# Single-residue variants of a minibinder against YodB

The target is the HTH-type transcriptional regulator YodB from Comamonadaceae.

Target sequence: MDRTAENPAAPAGIDTPVPKHASECPVEEWLAFLGHRWNALILWHLQTGPKRHGELVGCLAGITPKVLTERLDGLEQRGLVSRELLASFPRGVLYTLSARGRSLVLVLDQLEVWAKTGVAHERTN

Starting binder sequence: SSPPERAFRAASRRMLALGREAGFAEQIERFVDRLANMVDGAKNPRRKEQLQSMFAQLMAFFAGELEEEIARQRAAQQ

Co-folded model of the target and the binder:
Amino acid sequence: MDRTAENPAAPAGIDTPVPKHASECPVEEWLAFLGHRWNALILWHLQTGPKRHGELVGCLAGITPKVLTERLDGLEQRGLVSRELLASFPRGVLYTLSARGRSLVLVLDQLEVWAKTGVAHERTN
Amino acid sequence: SSPPERAFRAASRRMLALGREAGFAEQIERFVDRLANMVDGAKNPRRKEQLQSMFAQLMAFFAGELEEEIARQRAAQQ
């Protein structure tokens, strides 16, 4: 007889988002959002100009089109990305950073550079 | 104090005030405290100032989010 219920110790040992209550505080919601893979990378790639969905898939090694769509929807809902329907053929959507999205990504980029350049200095002393 | 240090402190005070007004005082206090601890952990003075400046900008972004939340709360009164 199989007794597979004795140890549920394997909870959905998921990458943990921010502690609970994050859905109530806007800042904690933003921190949880930015902790998801891809969201910051999408913003960084949009810094160089508007891109189509396929161009973004090409920039983000390993992302699936479905996941990219889900991330772009979330970025648009938070006011970081805008979309424009293209009237010319082939039809499609052009994604651009909003002003708010540009402000955020500039700070994130500075933090990344700071982390990369400073590690060697702080580690050796 | 240096300009980055002053900017960091001013942004921190604004965040804390907005957090209290929005009803998220504890959450914003923890956030600001974590940033301050990271600044205190930077031993190189130049790197510390860089972090202070970047965190002041980050807090300015989130202060805008808190202001929008306060506006939504006031609109919900009626």

All structures and binding outcomes here are computed, reflecting a model's assessment of the interface rather than any measurement.

## 1. p.Phe31Ile

The first mutant alters Phe31, in helix 2 of the binder, which rests against target Val27 and Leu31. In a word, the predicted effect is neutral, so the starting design remains the template, the best design so far. Ile31 reaches both residues too, suggesting that this hydrophobic contact does not require an aromatic ring.

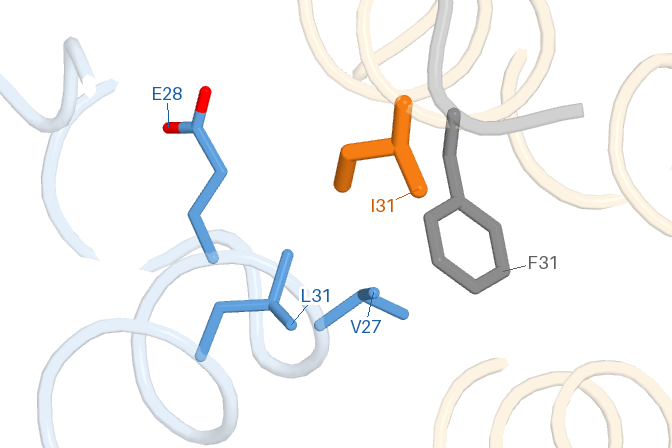
The p.Phe31Ile swap beside target Val27, Glu28 and Leu31, with the old side chain gray, the new one orange and target residues blue. Each close-up shows one of several predicted models, with close polar atoms joined by dashes; only those that persist from model to model count as bonds in the text.

## 2. p.Ala42His

Ala42, in a binder loop, only grazes target Glu122. Introducing histidine keeps the predicted affinity about level, and the template stands. His42 leans on target Trp114, but this extra contact apparently adds little.

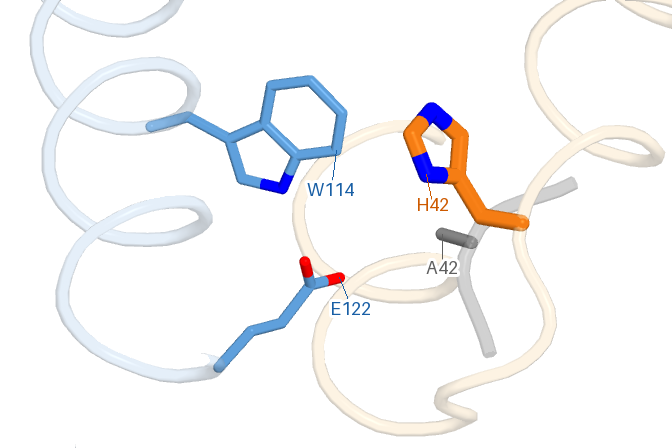
The p.Ala42His swap with target Trp114 and Glu122.

## 3. p.Gln50Leu

Gln50, in binder helix 3, lies against target Trp114. Once it becomes leucine, the binder is expected to grip about as tightly as the template, which is retained. Leu50 has no lasting target contact, and the pose shifts: binder Phe24 reaches target His21, while binder Arg47 loses a backbone hydrogen bond to Trp114. The gain may offset the losses.

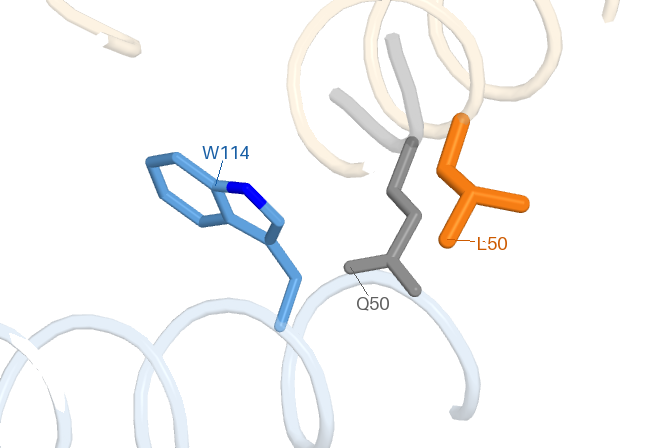
The p.Gln50Leu swap with target Trp114.

## 4. p.Glu68Phe

Glu68, in binder helix 3, has no consistent partner on the target. The swap to phenylalanine leaves modelled binding essentially unchanged and is not kept. The ring finds no partner either, which probably explains the indifference.

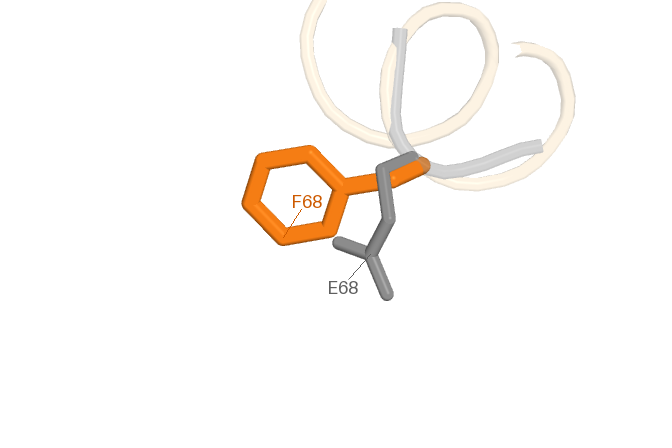
The p.Glu68Phe swap, with the old binder overlaid on the new pose and no target residue near enough to draw.

## 5. p.Phe24Met

Phe24, in a binder loop, covers target loop residues Glu24, Cys25 and Pro26. The one-word prediction for methionine is worse, and the template stays. The model cannot place this mutant reliably, so its contacts are unknown. A flexible chain may cover this loop less well than a broad, flat ring.

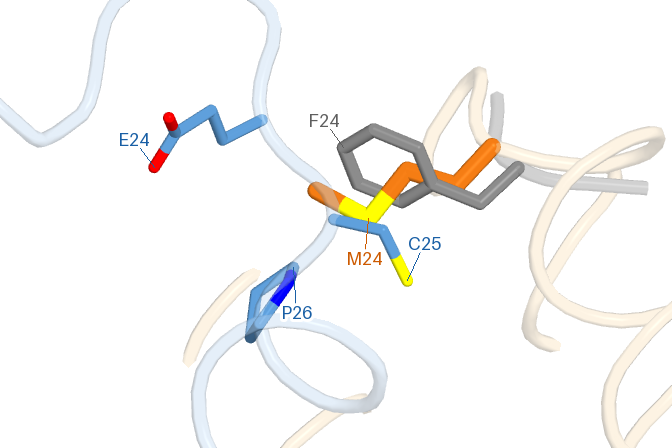
The p.Phe24Met swap with target Glu24, Cys25 and Pro26.

## 6. p.Leu66Tyr

Leu66, in binder helix 3, touches target Val27. Introducing tyrosine lowers the predicted affinity, and the swap is dropped. No dependable bound arrangement emerges; the larger, hydroxyl-bearing ring may fit poorly beside the nonpolar valine.

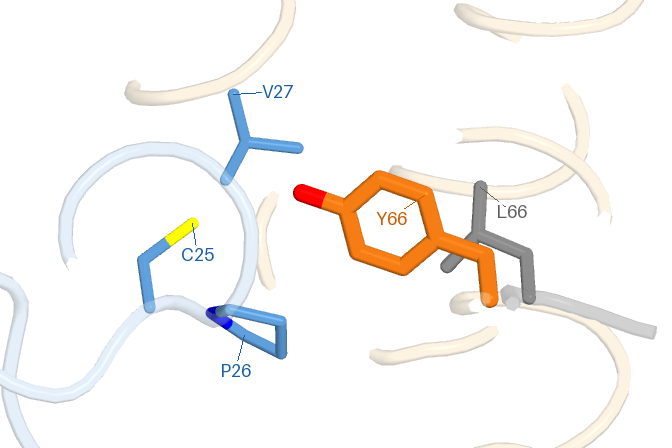
The p.Leu66Tyr swap with target Cys25, Pro26 and Val27.

## 7. p.Ile28Ser

Binder Ile28 also meets target Val27, from helix 2. With serine in its place, the binder is expected to grip more loosely than the template, which is retained. The mutant's placement is uncertain, but a small polar residue plausibly forfeits hydrophobic burial around Val27.

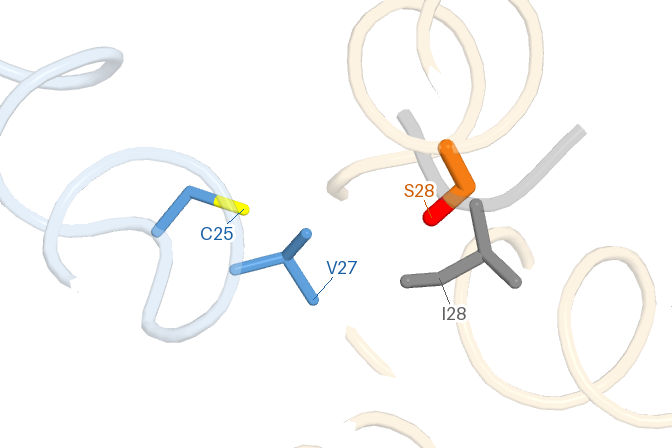
The p.Ile28Ser swap with target Cys25 and Val27.

## 8. p.Phe61Ala

Phe61, in binder helix 3, nestles among target Trp30, Arg100 and Leu104. The swap to alanine weakens predicted binding and is discarded. The resulting complex is too uncertain to read, although a methyl group is unlikely to fill the space the ring occupies.

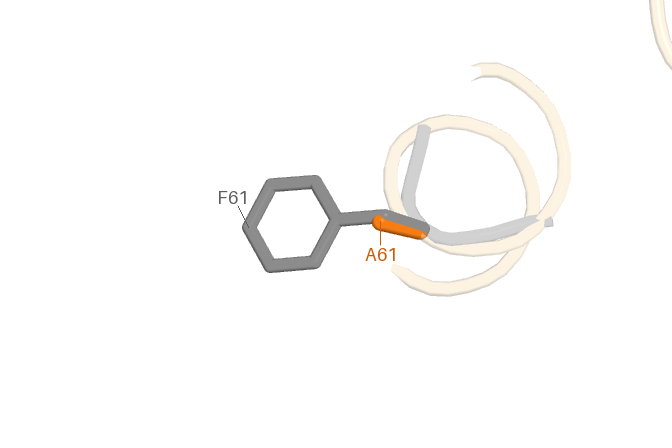
The p.Phe61Ala swap, with the old binder overlaid on the new pose and no target residue within drawing range.

## 9. p.Phe24Val

This mutant returns to binder Phe24 and its contacts with target Glu24, Cys25 and Pro26. Put briefly, valine is predicted to be worse, and phenylalanine stays. The model again settles on no trustworthy pose. Since methionine and valine are both nonpolar, the ring's size or shape seems to matter beyond hydrophobicity alone.

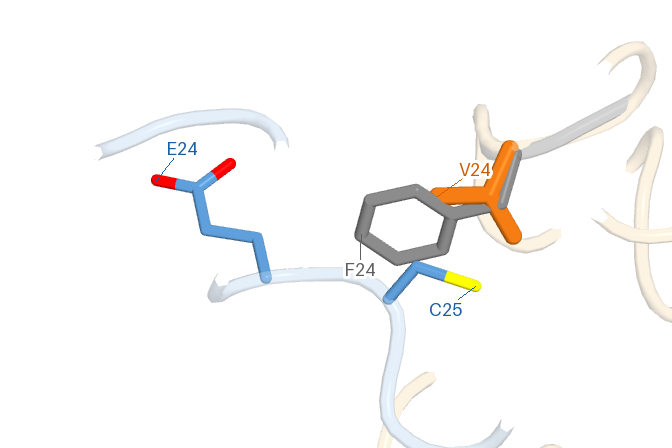
The p.Phe24Val swap with target Glu24 and Cys25, the old binder overlaid on the new pose.

## 10. p.Gln27Ile

Gln27, in binder helix 2, lies along target Cys25 and Glu28. Introducing isoleucine reduces the computed affinity, so the template is unchanged. New contacts cannot be assigned with confidence. A branched hydrocarbon may suit this partly charged surface less well than a slender, polar glutamine.

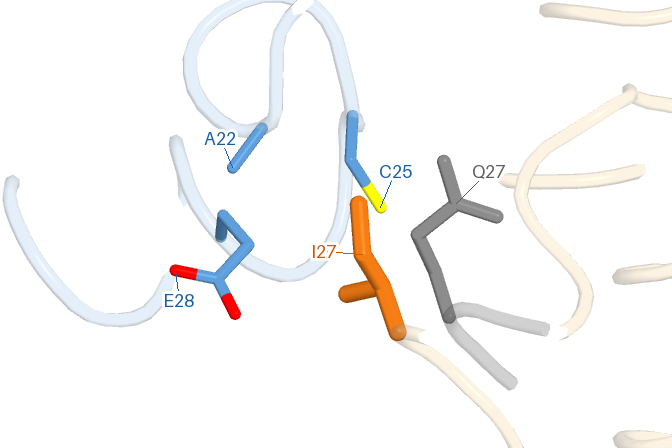
The p.Gln27Ile swap with target Ala22, Cys25 and Glu28.

## 11. p.Arg30Ser

Arg30, in binder helix 2, forms a salt bridge with target Glu28. Once serine replaces it, the binder is predicted to hold on about as tightly as the template, and the swap is not adopted. Ser30 makes no persistent target contact, so the bridge appears dispensable, perhaps because water competes for both charges.

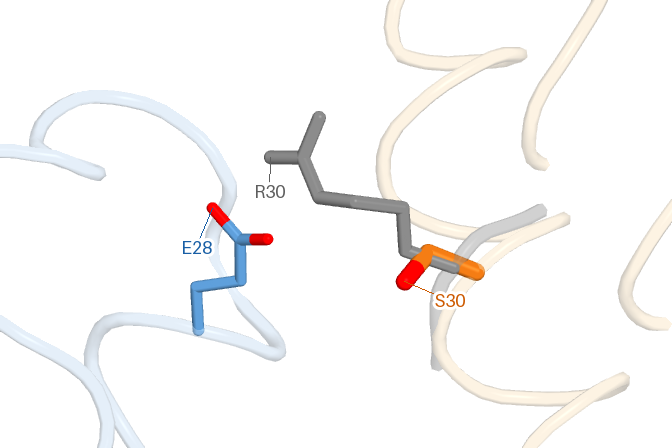
The p.Arg30Ser swap with target Glu28.

## 12. p.Glu65Val

Glu65, in binder helix 3, rests on and hydrogen-bonds to target Trp30, and forms a salt bridge with target Arg100. The swap to valine greatly strengthens predicted binding, and this mutant becomes the template.

Val65 sits against target Pro26 and Trp30, while binder Glu68 takes over the bridge to Arg100. A compact hydrophobic group probably complements the two rings without the cost of partly burying a carboxylate, and the arginine still has a partner.

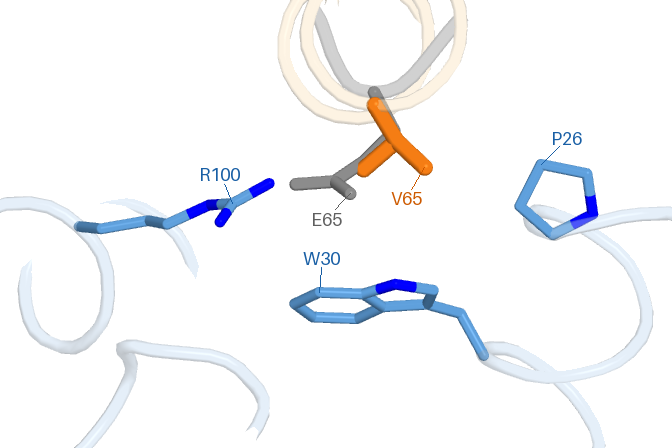
The p.Glu65Val swap with target Pro26, Trp30 and Arg100.

## 13. p.Leu51Lys

Leu51, in binder helix 3, presses on target Trp114. In short, lysine is predicted to be far worse, and the Val65 template stands. Lys51 still touches Trp114, but binder Arg47 loses its hydrogen bonds to that residue, and binder Phe31 loses contact with target Val27. A positive charge beside the indole and near Arg47 may disturb how the whole binder sits.

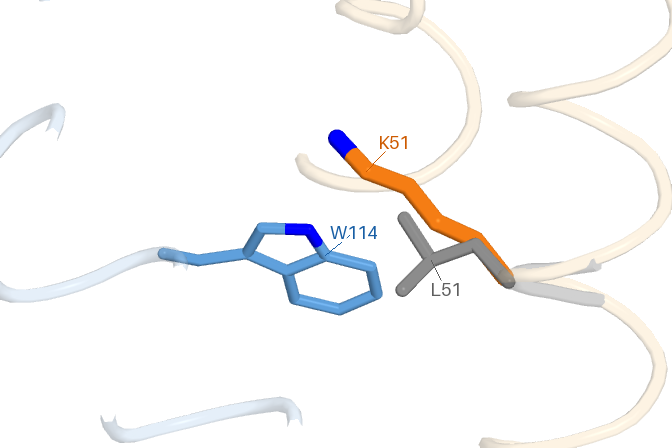
The p.Leu51Lys swap with target Trp114, the old binder overlaid on the new pose.

## 14. p.Met54Ile

Met54, in binder helix 3, fits against Gln110, Leu111 and Trp114 on a target helix. Introducing isoleucine raises the predicted affinity sharply, and the swap joins Val65 in the template.

Ile54 touches the same residues. Binder Gln57 trades its contact with target Val107 for a hydrogen bond to Gln110, while binder Phe55 and Phe61 lose touch with target Leu111 and Leu80, respectively. These changes do not clearly explain so large a gain; the less flexible isoleucine may simply fit more snugly.

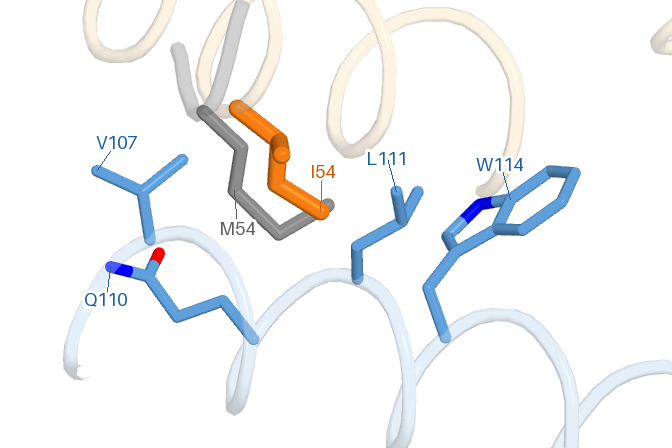
The p.Met54Ile swap with target Val107, Gln110, Leu111 and Trp114.

## 15. p.Val65Phe

In the template, binder Val65 contacts target Pro26 and Trp30. Once it becomes phenylalanine, the binder is expected to grip far more loosely, so valine is kept. Phe65 meets Trp30 and target Arg100 but no longer Pro26, suggesting that the ring is too bulky for the niche valine fills.

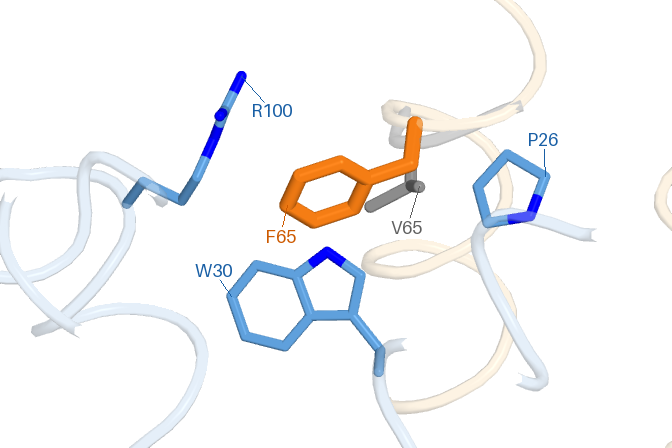
The p.Val65Phe swap with target Pro26, Trp30 and Arg100.

## 16. p.Val65Ile

Here binder Val65, lying against target Pro26 and Trp30, is lengthened by one carbon. The swap leaves predicted binding about the same, and the template is retained. Ile65 contacts only Trp30, and its similar β-branched shape probably explains why it is tolerated.

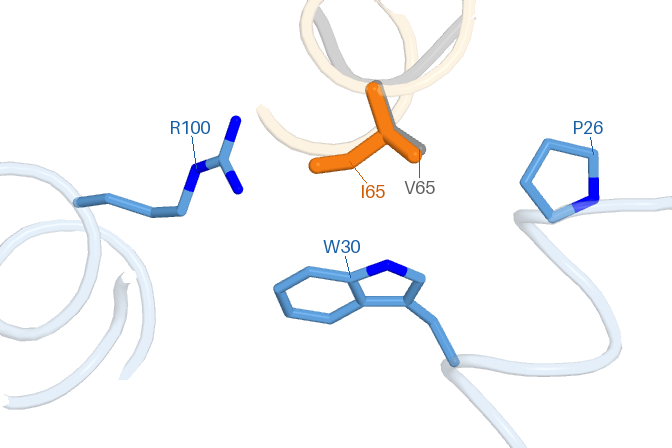
The p.Val65Ile swap with target Pro26, Trp30 and Arg100.

## Final design and target preferences

The best design carries p.Met54Ile and p.Glu65Val and is predicted to bind far better than the starting binder, with a confidently modelled interface.

Final binder sequence: SSPPERAFRAASRRMLALGREAGFAEQIERFVDRLANMVDGAKNPRRKEQLQSIFAQLMAFFAGVLEEEIARQRAAQQ

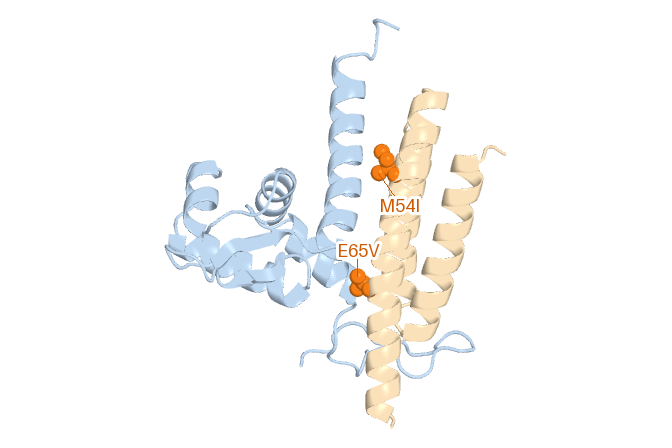
The whole final complex, with the target pale blue, the binder pale orange and the side chains changed by p.Met54Ile and p.Glu65Val as orange spheres.

The predictions favor a closely fitted hydrophobic face spanning two patches of YodB. Around target Pro26, Val27 and Trp30, they favor rings at binder positions 24 and 61, aliphatic residues at 28 and 66, and valine or isoleucine at 65. Binder position 31 accepts phenylalanine or isoleucine, while nearby position 27 prefers glutamine to isoleucine. Around target Leu111 and Trp114, they favor leucine at binder position 51 and isoleucine at 54. Binder Arg47, Gln57, Leu58, Phe62 and Glu69 also make contacts, but their alternatives are untested.

The swaps at binder positions 30, 42, 50 and 68 make little predicted difference, although the result at 68 predates its salt bridge with target Arg100. The predictions argue against removing the rings at binder positions 24 and 61, and against placing a small polar residue at 28, a positive charge at 51, a carboxylate at 65 or a bulky aromatic at 65 or 66.